# Editing a minibinder against a YlxR domain-containing protein

The target is a YlxR domain-containing protein from unclassified Candidatus Epulonipiscium, and the sequence may cover just one domain of it.

Target sequence: MKDKQELIRVVRSNMGTVSIDFTGKSPGRGAYICNNLDCLQRAIKTRGLERSFKTAVPKCIYEELLRQGSV

Starting binder: PSERERRRRAFISSLIRMVGDVASVLLYGRGSPEEISRRLDSLSRAYIDERMGMRVTKRMVERFMEIMGMMADIAEENFGVKMDVPVALPYQ

Modelled complex:
């Protein structure tokens, strides 16, 4: 396993759908969030995904991100 | 120079290199928009990984993410190329 901290990729597809990209290769505009609760909470608080994607992000995406960061 | 100054110099050098690399891909890269997008995504991931290995301040991390976001906007708006960007990274 690499020494680097894992990143979570969220993607806005060419059709405008926002999803968590577990493959790392989904086409679209991607956003990276470091995989720990502090980073996830800061991304939510700053609206980083909305600002990067220039679109609303469904609540279920945020709920899933928090689940991924939970141990 | 202090450890703090070394980190600042390394951050600035990495930032300048990143801007040059992205500009080079956008201006001189060959291939389809999809191929160019993959090259920019690879660069973005490499700089994000390098950045996560550095001990930098909150301000430096925020500036880095702002610049990456602006570069991605330029790439998409002017060249139709999608570039991945960080939206939250750790800092010390």
């Amino acid at each position: 396993m690499k020494d680097k901290q894992e990143l979570i990729r969220v993607v806005r597809s060419n059709m405008g759908t926002v999803s968590i990209d577990f493959t790392g290769k989904s086409p679209g505009r991607g956003a990276y969030i470091c995989n720990n609760l502090d980073c996830l909470q800061r991304a939510i608080k700053t609206r980083g995904l909305e600002r990067s994607f220039k679109t609303a992000v469904p609540k279920c995406i945020y709920e899933e991100l928090l689940r991924q960061g939970s141990v | 120079p202090s450890e703090r100054e070394r980190r600042r110099r390394a951050f600035i050098s990495s930032l300048i290199r990143m801007v040059g690399d992205v500009a080079s891909v956008l201006l001189y890269g060959r291939g389809s928009p999809e191929e160019i997008s993959r090259r920019l995504d690879s660069l973005s991931r490499a700089y994000i990984d390098e950045r996560m290995g550095m001990r930098v301040t909150k301000r430096m991390v925020e500036r880095f993410m702002e610049i990456m976001g602006m570069m991605a906007d330029i790439a998409e708006e002017n060249f139709g190329v999608k570039m991945d960007v960080p939206v939250a990274l750790p800092y010390q």

Every structure and binding outcome here comes from computation, not from experiment.

## Candidate 1: E77→Q and D84→N

Applied to the starting binder, E77→Q with D84→N is predicted to favor binding. Binder E77, in helix 3, only grazes target K54, and Q77 has no stable partner. In the binder's C-terminal loop, N84 replaces the salt bridge from D84 to target R9 with a hydrogen bond. It keeps the backbone hydrogen bond to target G30 and the packing on G30 and Y32, but loses the hydrogen bond to Y32. These contacts do not explain the gain. Both edits carry forward into the running best.

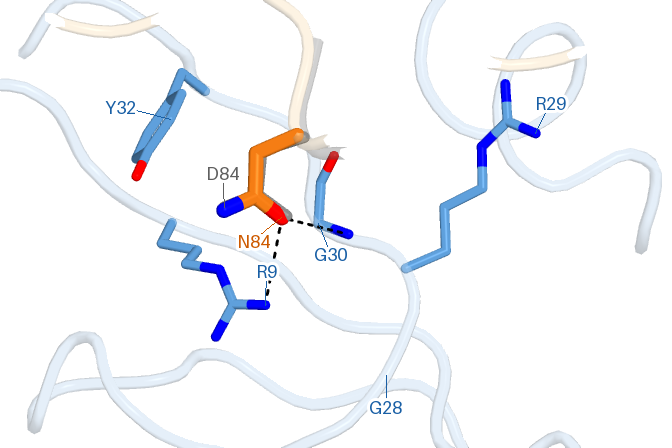
D84→N beside target R9, G30 and Y32, with the old side chain gray, the new one orange and target residues blue. Dashes in these pictures mark polar contacts in a single prediction; some don't hold up in repeat predictions, and the text doesn't count them.

## Candidate 2: E76→P and L89→K

Compared with the running best, the binder carrying E76→P and L89→K shows a large loss of predicted affinity. No reliable bound arrangement emerges. Binder E76 had formed salt bridges from helix 3 to target R12 and R29, while loop residue L89 hydrogen-bonded to target R42 through its backbone. Proline removes the acid and may distort the helix, and lysine may be unwelcome near R42. Neither edit is kept.

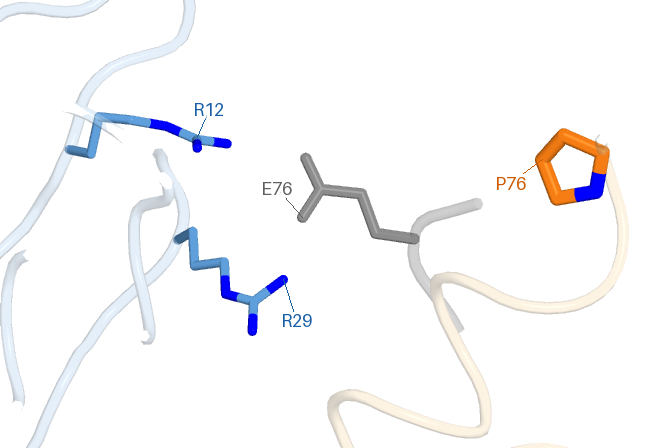
E76→P near target R12 and R29, with the variant overlaid on the earlier pose.

## Candidate 3: A72→R and V85→H

Consider A72→R and V85→H. Relative to the running best, predicted affinity is sharply lowered, and the binder cannot be placed with confidence. Binder A72, in helix 3, had only brushed target R29, which an arginine could repel. Loop residue V85 had paired its backbone with target G30 and Y32, and a bulky histidine might disturb that pairing. Both edits are dropped.

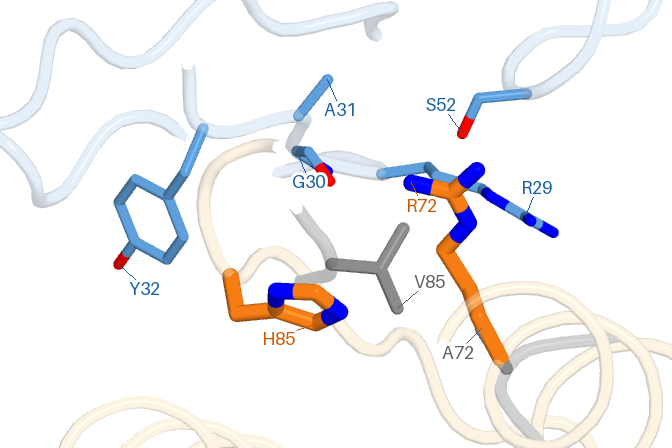
V85→H and A72→R near target R29, G30 and Y32, superimposed on the earlier pose.

## Candidate 4: R45→K and L89→Y

Should R45→K and L89→Y be made, recognition of the target is expected to deteriorate greatly. In binder helix 2, K45 lies against target Y32 just as R45 does. Binder Y89 likewise retains the backbone hydrogen bond to target R42. The contacts leave the loss unexplained, and the running best stands.

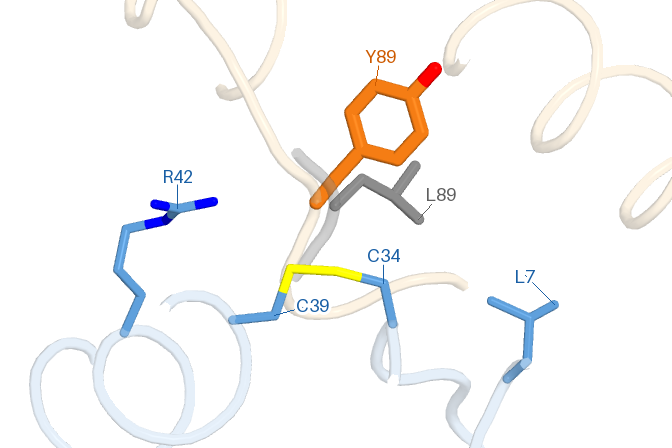
L89→Y with target C34, C39 and R42.

## Candidate 5: A88→R and P90→A

Applied to the running best, A88→R with P90→A is predicted to strongly disfavor binding. The modelled complex is too uncertain to read. In the binder loop, A88 had paired its backbone with target C34 and nestled against the helical target residues C39 and A43, while P90 rested on C34 and C39. Arginine may be too large for that space, and replacing proline could loosen the loop. Neither edit is retained.

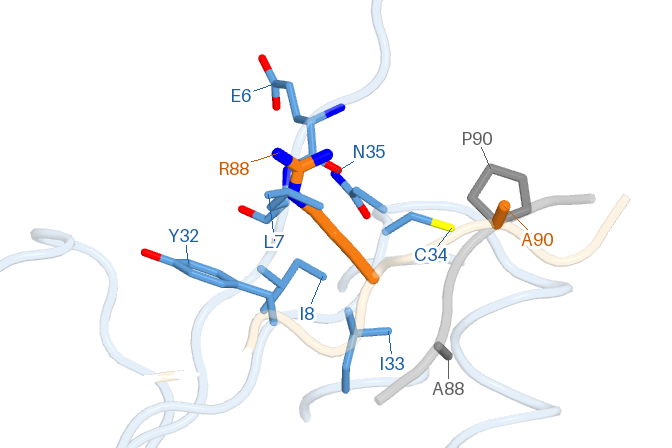
A88→R and P90→A near target Y32, I33 and C34, with the variant placed on the earlier pose.

## Candidate 6: E76→R and P90→L

Compared with the running best, the binder carrying E76→R and P90→L shows a steep loss of computed affinity. It finds no dependable position on the target. Reversing the charge at binder position 76 would turn attraction to target R12 and R29 into repulsion. Leucine at 90 stays hydrophobic but lacks the rigid ring that sat on target C34 and C39. Either could matter, and both are discarded.

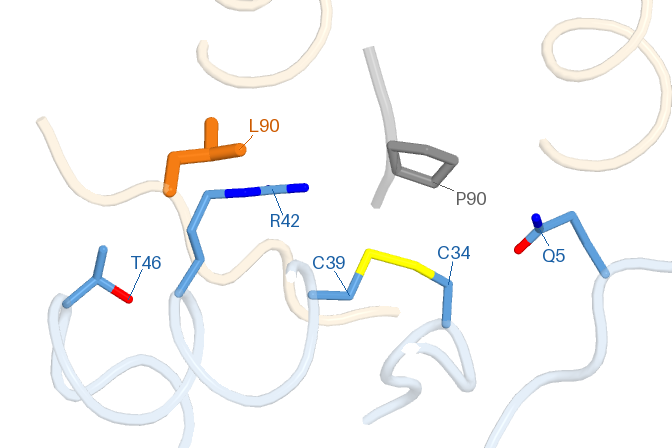
P90→L near target C34, C39 and R42, overlaid on the earlier pose.

## Candidate 7: I48→V and Y91→D

Consider I48→V and Y91→D. Predicted affinity falls far below that of the running best. Binder I48 reaches from helix 2 to target L7 and Y32, whereas the shorter valine holds no lasting contact. Near the binder's end, Y91 lies against target R42, but D91 fails to engage it despite its opposite charge. The binder also shifts, and its D41 loses a hydrogen bond to target Y32. Reduced packing at both sites is a plausible cause. The running best is unchanged.

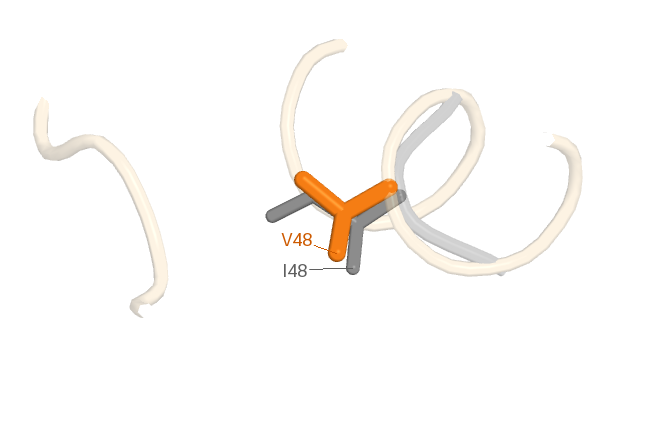
I48→V with the old binder overlaid on the new pose, where no target residue is near enough to draw.

## Candidate 8: R45→D and D73→P

Should R45→D and D73→P be made, predicted recognition deteriorates severely, leaving no trustworthy bound structure. Aspartate is probably too short to reproduce the packing of binder R45 on target Y32. Proline at binder position 73 removes the acid that bridged to target R29 and K54, and could kink helix 3. Both edits are set aside.

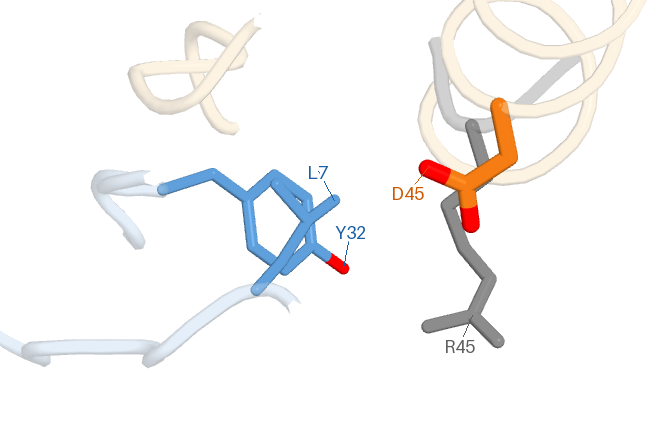
R45→D beside target L7 and Y32, with the variant superimposed on the earlier pose.

## Candidate 9: E76→I and V87→L

Applied to the running best, E76→I with V87→L heavily disfavors binding in the prediction. Binder I76 gives up the salt bridges to target R12 and R29, and binder D73 loses its bridge to target K54. In the binder loop, V87 fits against target A31, I33 and G48. Leucine keeps the backbone pairing with target Y32 but trades I33 for L49 and S52. The lost charge pairing is a likely contributor, though the altered fit may also count. Neither edit carries forward.

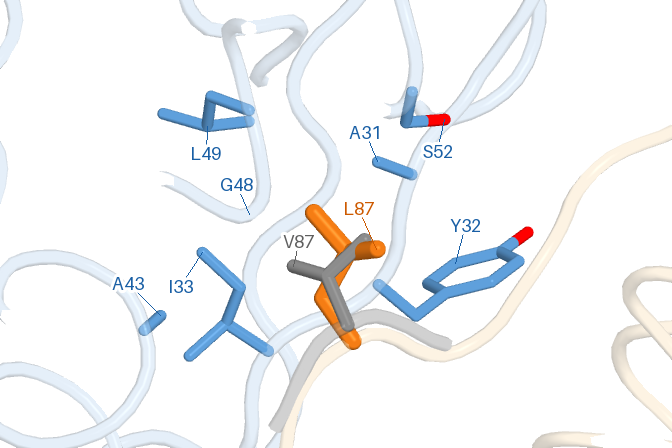
V87→L among target A31, I33, G48, L49 and S52.

## Candidate 10: K82→W and N84→D

Compared with the running best, the binder carrying K82→W and N84→D shows a gain in predicted affinity. Binder loop residue K82 hydrogen-bonds to target N14 and lies on G28 and R29. Tryptophan instead spreads across N14, P27, G28 and R29, and its broad, neutral ring may suit this basic surface better.

Binder D84 restores the salt bridge to target R9. In binder helix 2, D41 now bridges to R9 too, losing its hydrogen bond to target Y32, and R45 gains contact with target L7. Both edits join Q77 in the running best, with their separate contributions unresolved.

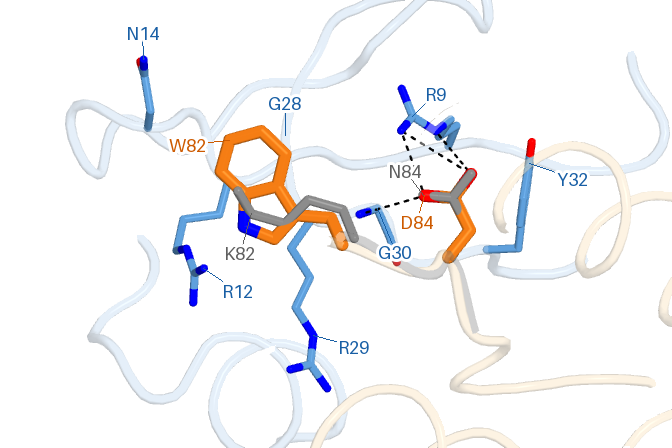
N84→D and K82→W with target R9, N14, G28, R29, G30 and Y32.

## Candidate 11: D49→G and D84→E

Consider D49→G and D84→E. Relative to the running best, modelled affinity is greatly lowered. Binder D49 has only a glancing contact with target L7, which glycine loses. E84 preserves the contacts of D84 with target R9, G30 and Y32, but binder D41 loses R9, R45 loses L7 and V87 loses A31. Glycine may destabilize helix 2, or the longer acid may nudge its neighbors out of place. Both edits are dropped.

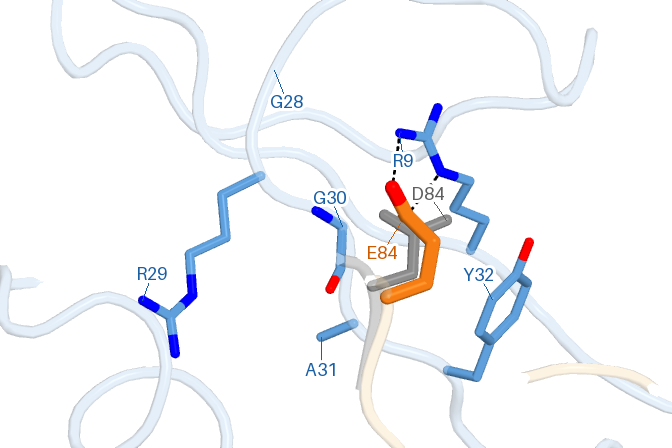
D84→E beside target R9, G30 and Y32.

## Candidate 12: E76→R and D84→Y

Should E76→R and D84→Y be made, recognition is predicted to deteriorate markedly. Binder R76 puts a positive charge next to target R29, and binder D73 loses its salt bridges to target R29 and K54. Binder Y84 packs more widely and hydrogen-bonds to target R9 and the S26 backbone, but cannot form a salt bridge. The extra packing seems unable to offset the disrupted charge network. The running best stays.

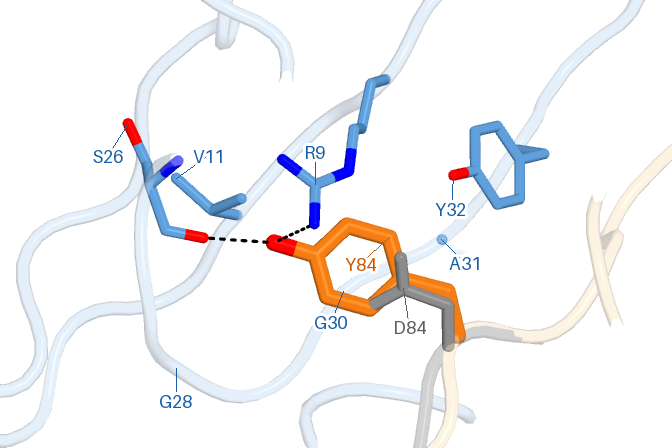
D84→Y among target R9, S26, G28, G30 and Y32.

## Candidate 13: V85→A and Y91→F

Applied to the running best, V85→A with Y91→F is predicted to be roughly binding-neutral. Binder A85 keeps the backbone pairing with target G30 and Y32, and F91 still rests on target R42. This suggests that a small side chain suffices at 85 and that the hydroxyl at 91 is dispensable. The edits are not adopted.

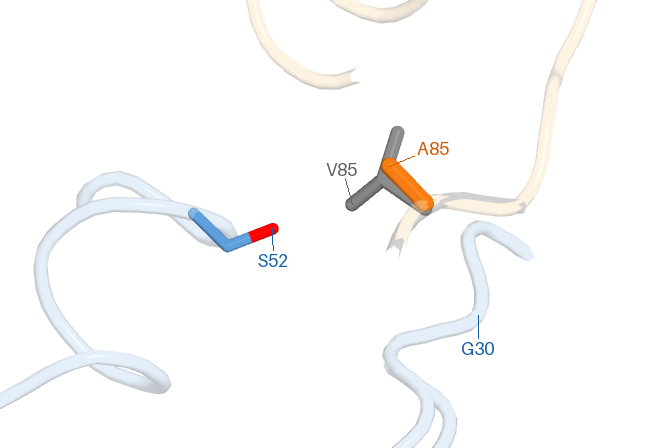
V85→A with target G30 and S52.

## Candidate 14: D41→S and V87→I

Compared with the running best, the binder carrying D41→S and V87→I shows essentially no change in predicted affinity. Binder S41 forfeits the salt bridge to target R9. Binder I87, branched near the backbone like valine, retains target A31, I33 and G48 and adds L49. Both edits may be harmless, or a gain may cancel a loss. Neither is kept.

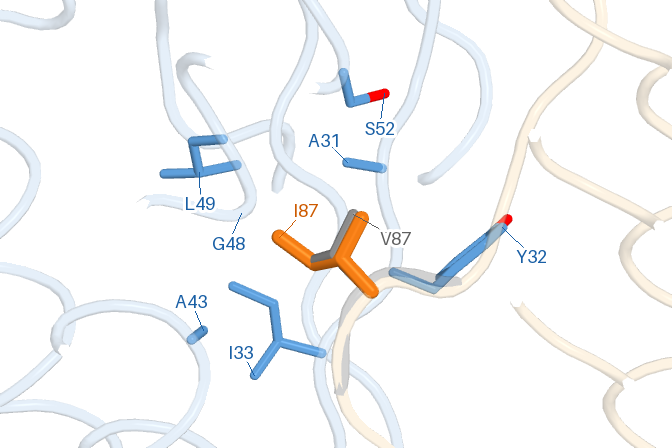
V87→I among target A31, I33, G48 and L49.

## Candidate 15: G69→W and P90→Y

Consider G69→W and P90→Y. Relative to the running best, predicted affinity is lowered. In binder helix 3, G69 only skims target R29, while W69 reaches target R51 and S52. Binder Y90 still touches target C34. However, the loop contacts rearrange: binder V87 exchanges target A31 for A43, and Y91 leaves target R42. The added bulk may be unseating the loop, and the running best remains.

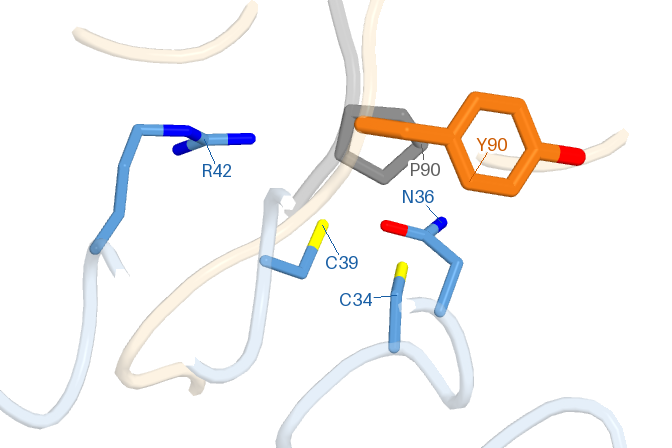
P90→Y near target C34, C39 and R42.

## Candidate 16: W82→E and A88→G

Should W82→E and A88→G be made, computed recognition deteriorates substantially. Binder E82 gains a salt bridge to target R12 and still touches R29, but surrenders N14, P27 and G28. Binder G88 pairs its backbone with target Y32 and C34, yet has no methyl group to set against C39 and A43. Binder D41 also loses target R9. The new polar contacts apparently cannot make up for these losses, and neither edit is kept.

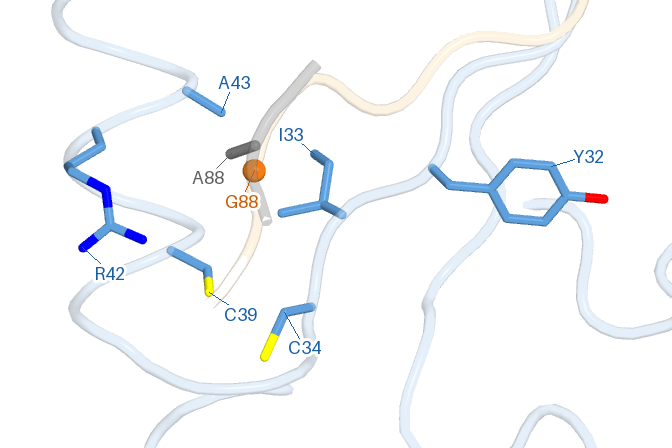
A88→G with target Y32, C34, C39 and A43.

## The final design

Candidate 10 is the overall best. It differs from the start by E77→Q and K82→W, is predicted to bind far better, and has a confidently modelled interface.

Final binder: PSERERRRRAFISSLIRMVGDVASVLLYGRGSPEEISRRLDSLSRAYIDERMGMRVTKRMVERFMEIMGMMADIAEQNFGVWMDVPVALPYQ

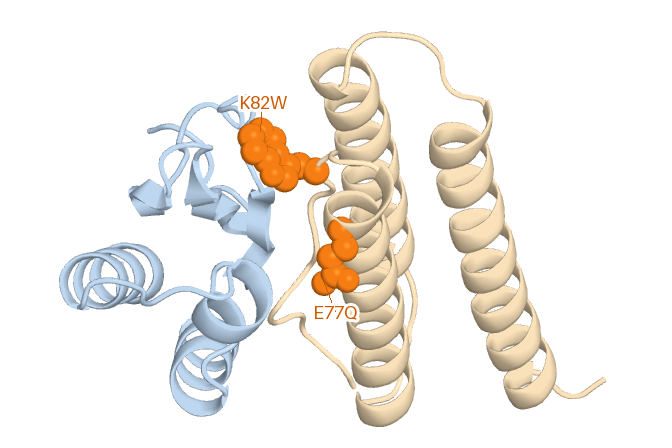
The whole final complex, with the target pale blue, the binder pale orange and side chains that differ from the start as orange spheres.

## What this target wants

Because the edits come in pairs, preferences at single positions are inferences.

The predictions favor a binder loop that pairs its backbone with the target strand from G30 to C34, through binder positions 85, 87 and 88. They favor valine or alanine at 85, valine or isoleucine at 87, alanine at 88 and proline at 90. An aromatic ring at 91 suits target R42, and tryptophan at 82 suits the surface around target P27 and G28. At 84, aspartate or asparagine can engage target R9.

On the binder's helices, the predictions favor the acids D73 and E76 facing target R12, R29 and K54, with R45 and I48 covering target L7 and Y32.

They argue against positive charge near target R29, proline or glycine introduced into the contacting helices, and large side chains at 85 or 88. A new contact alone promises little, especially when established packing or charge pairing is lost in exchange.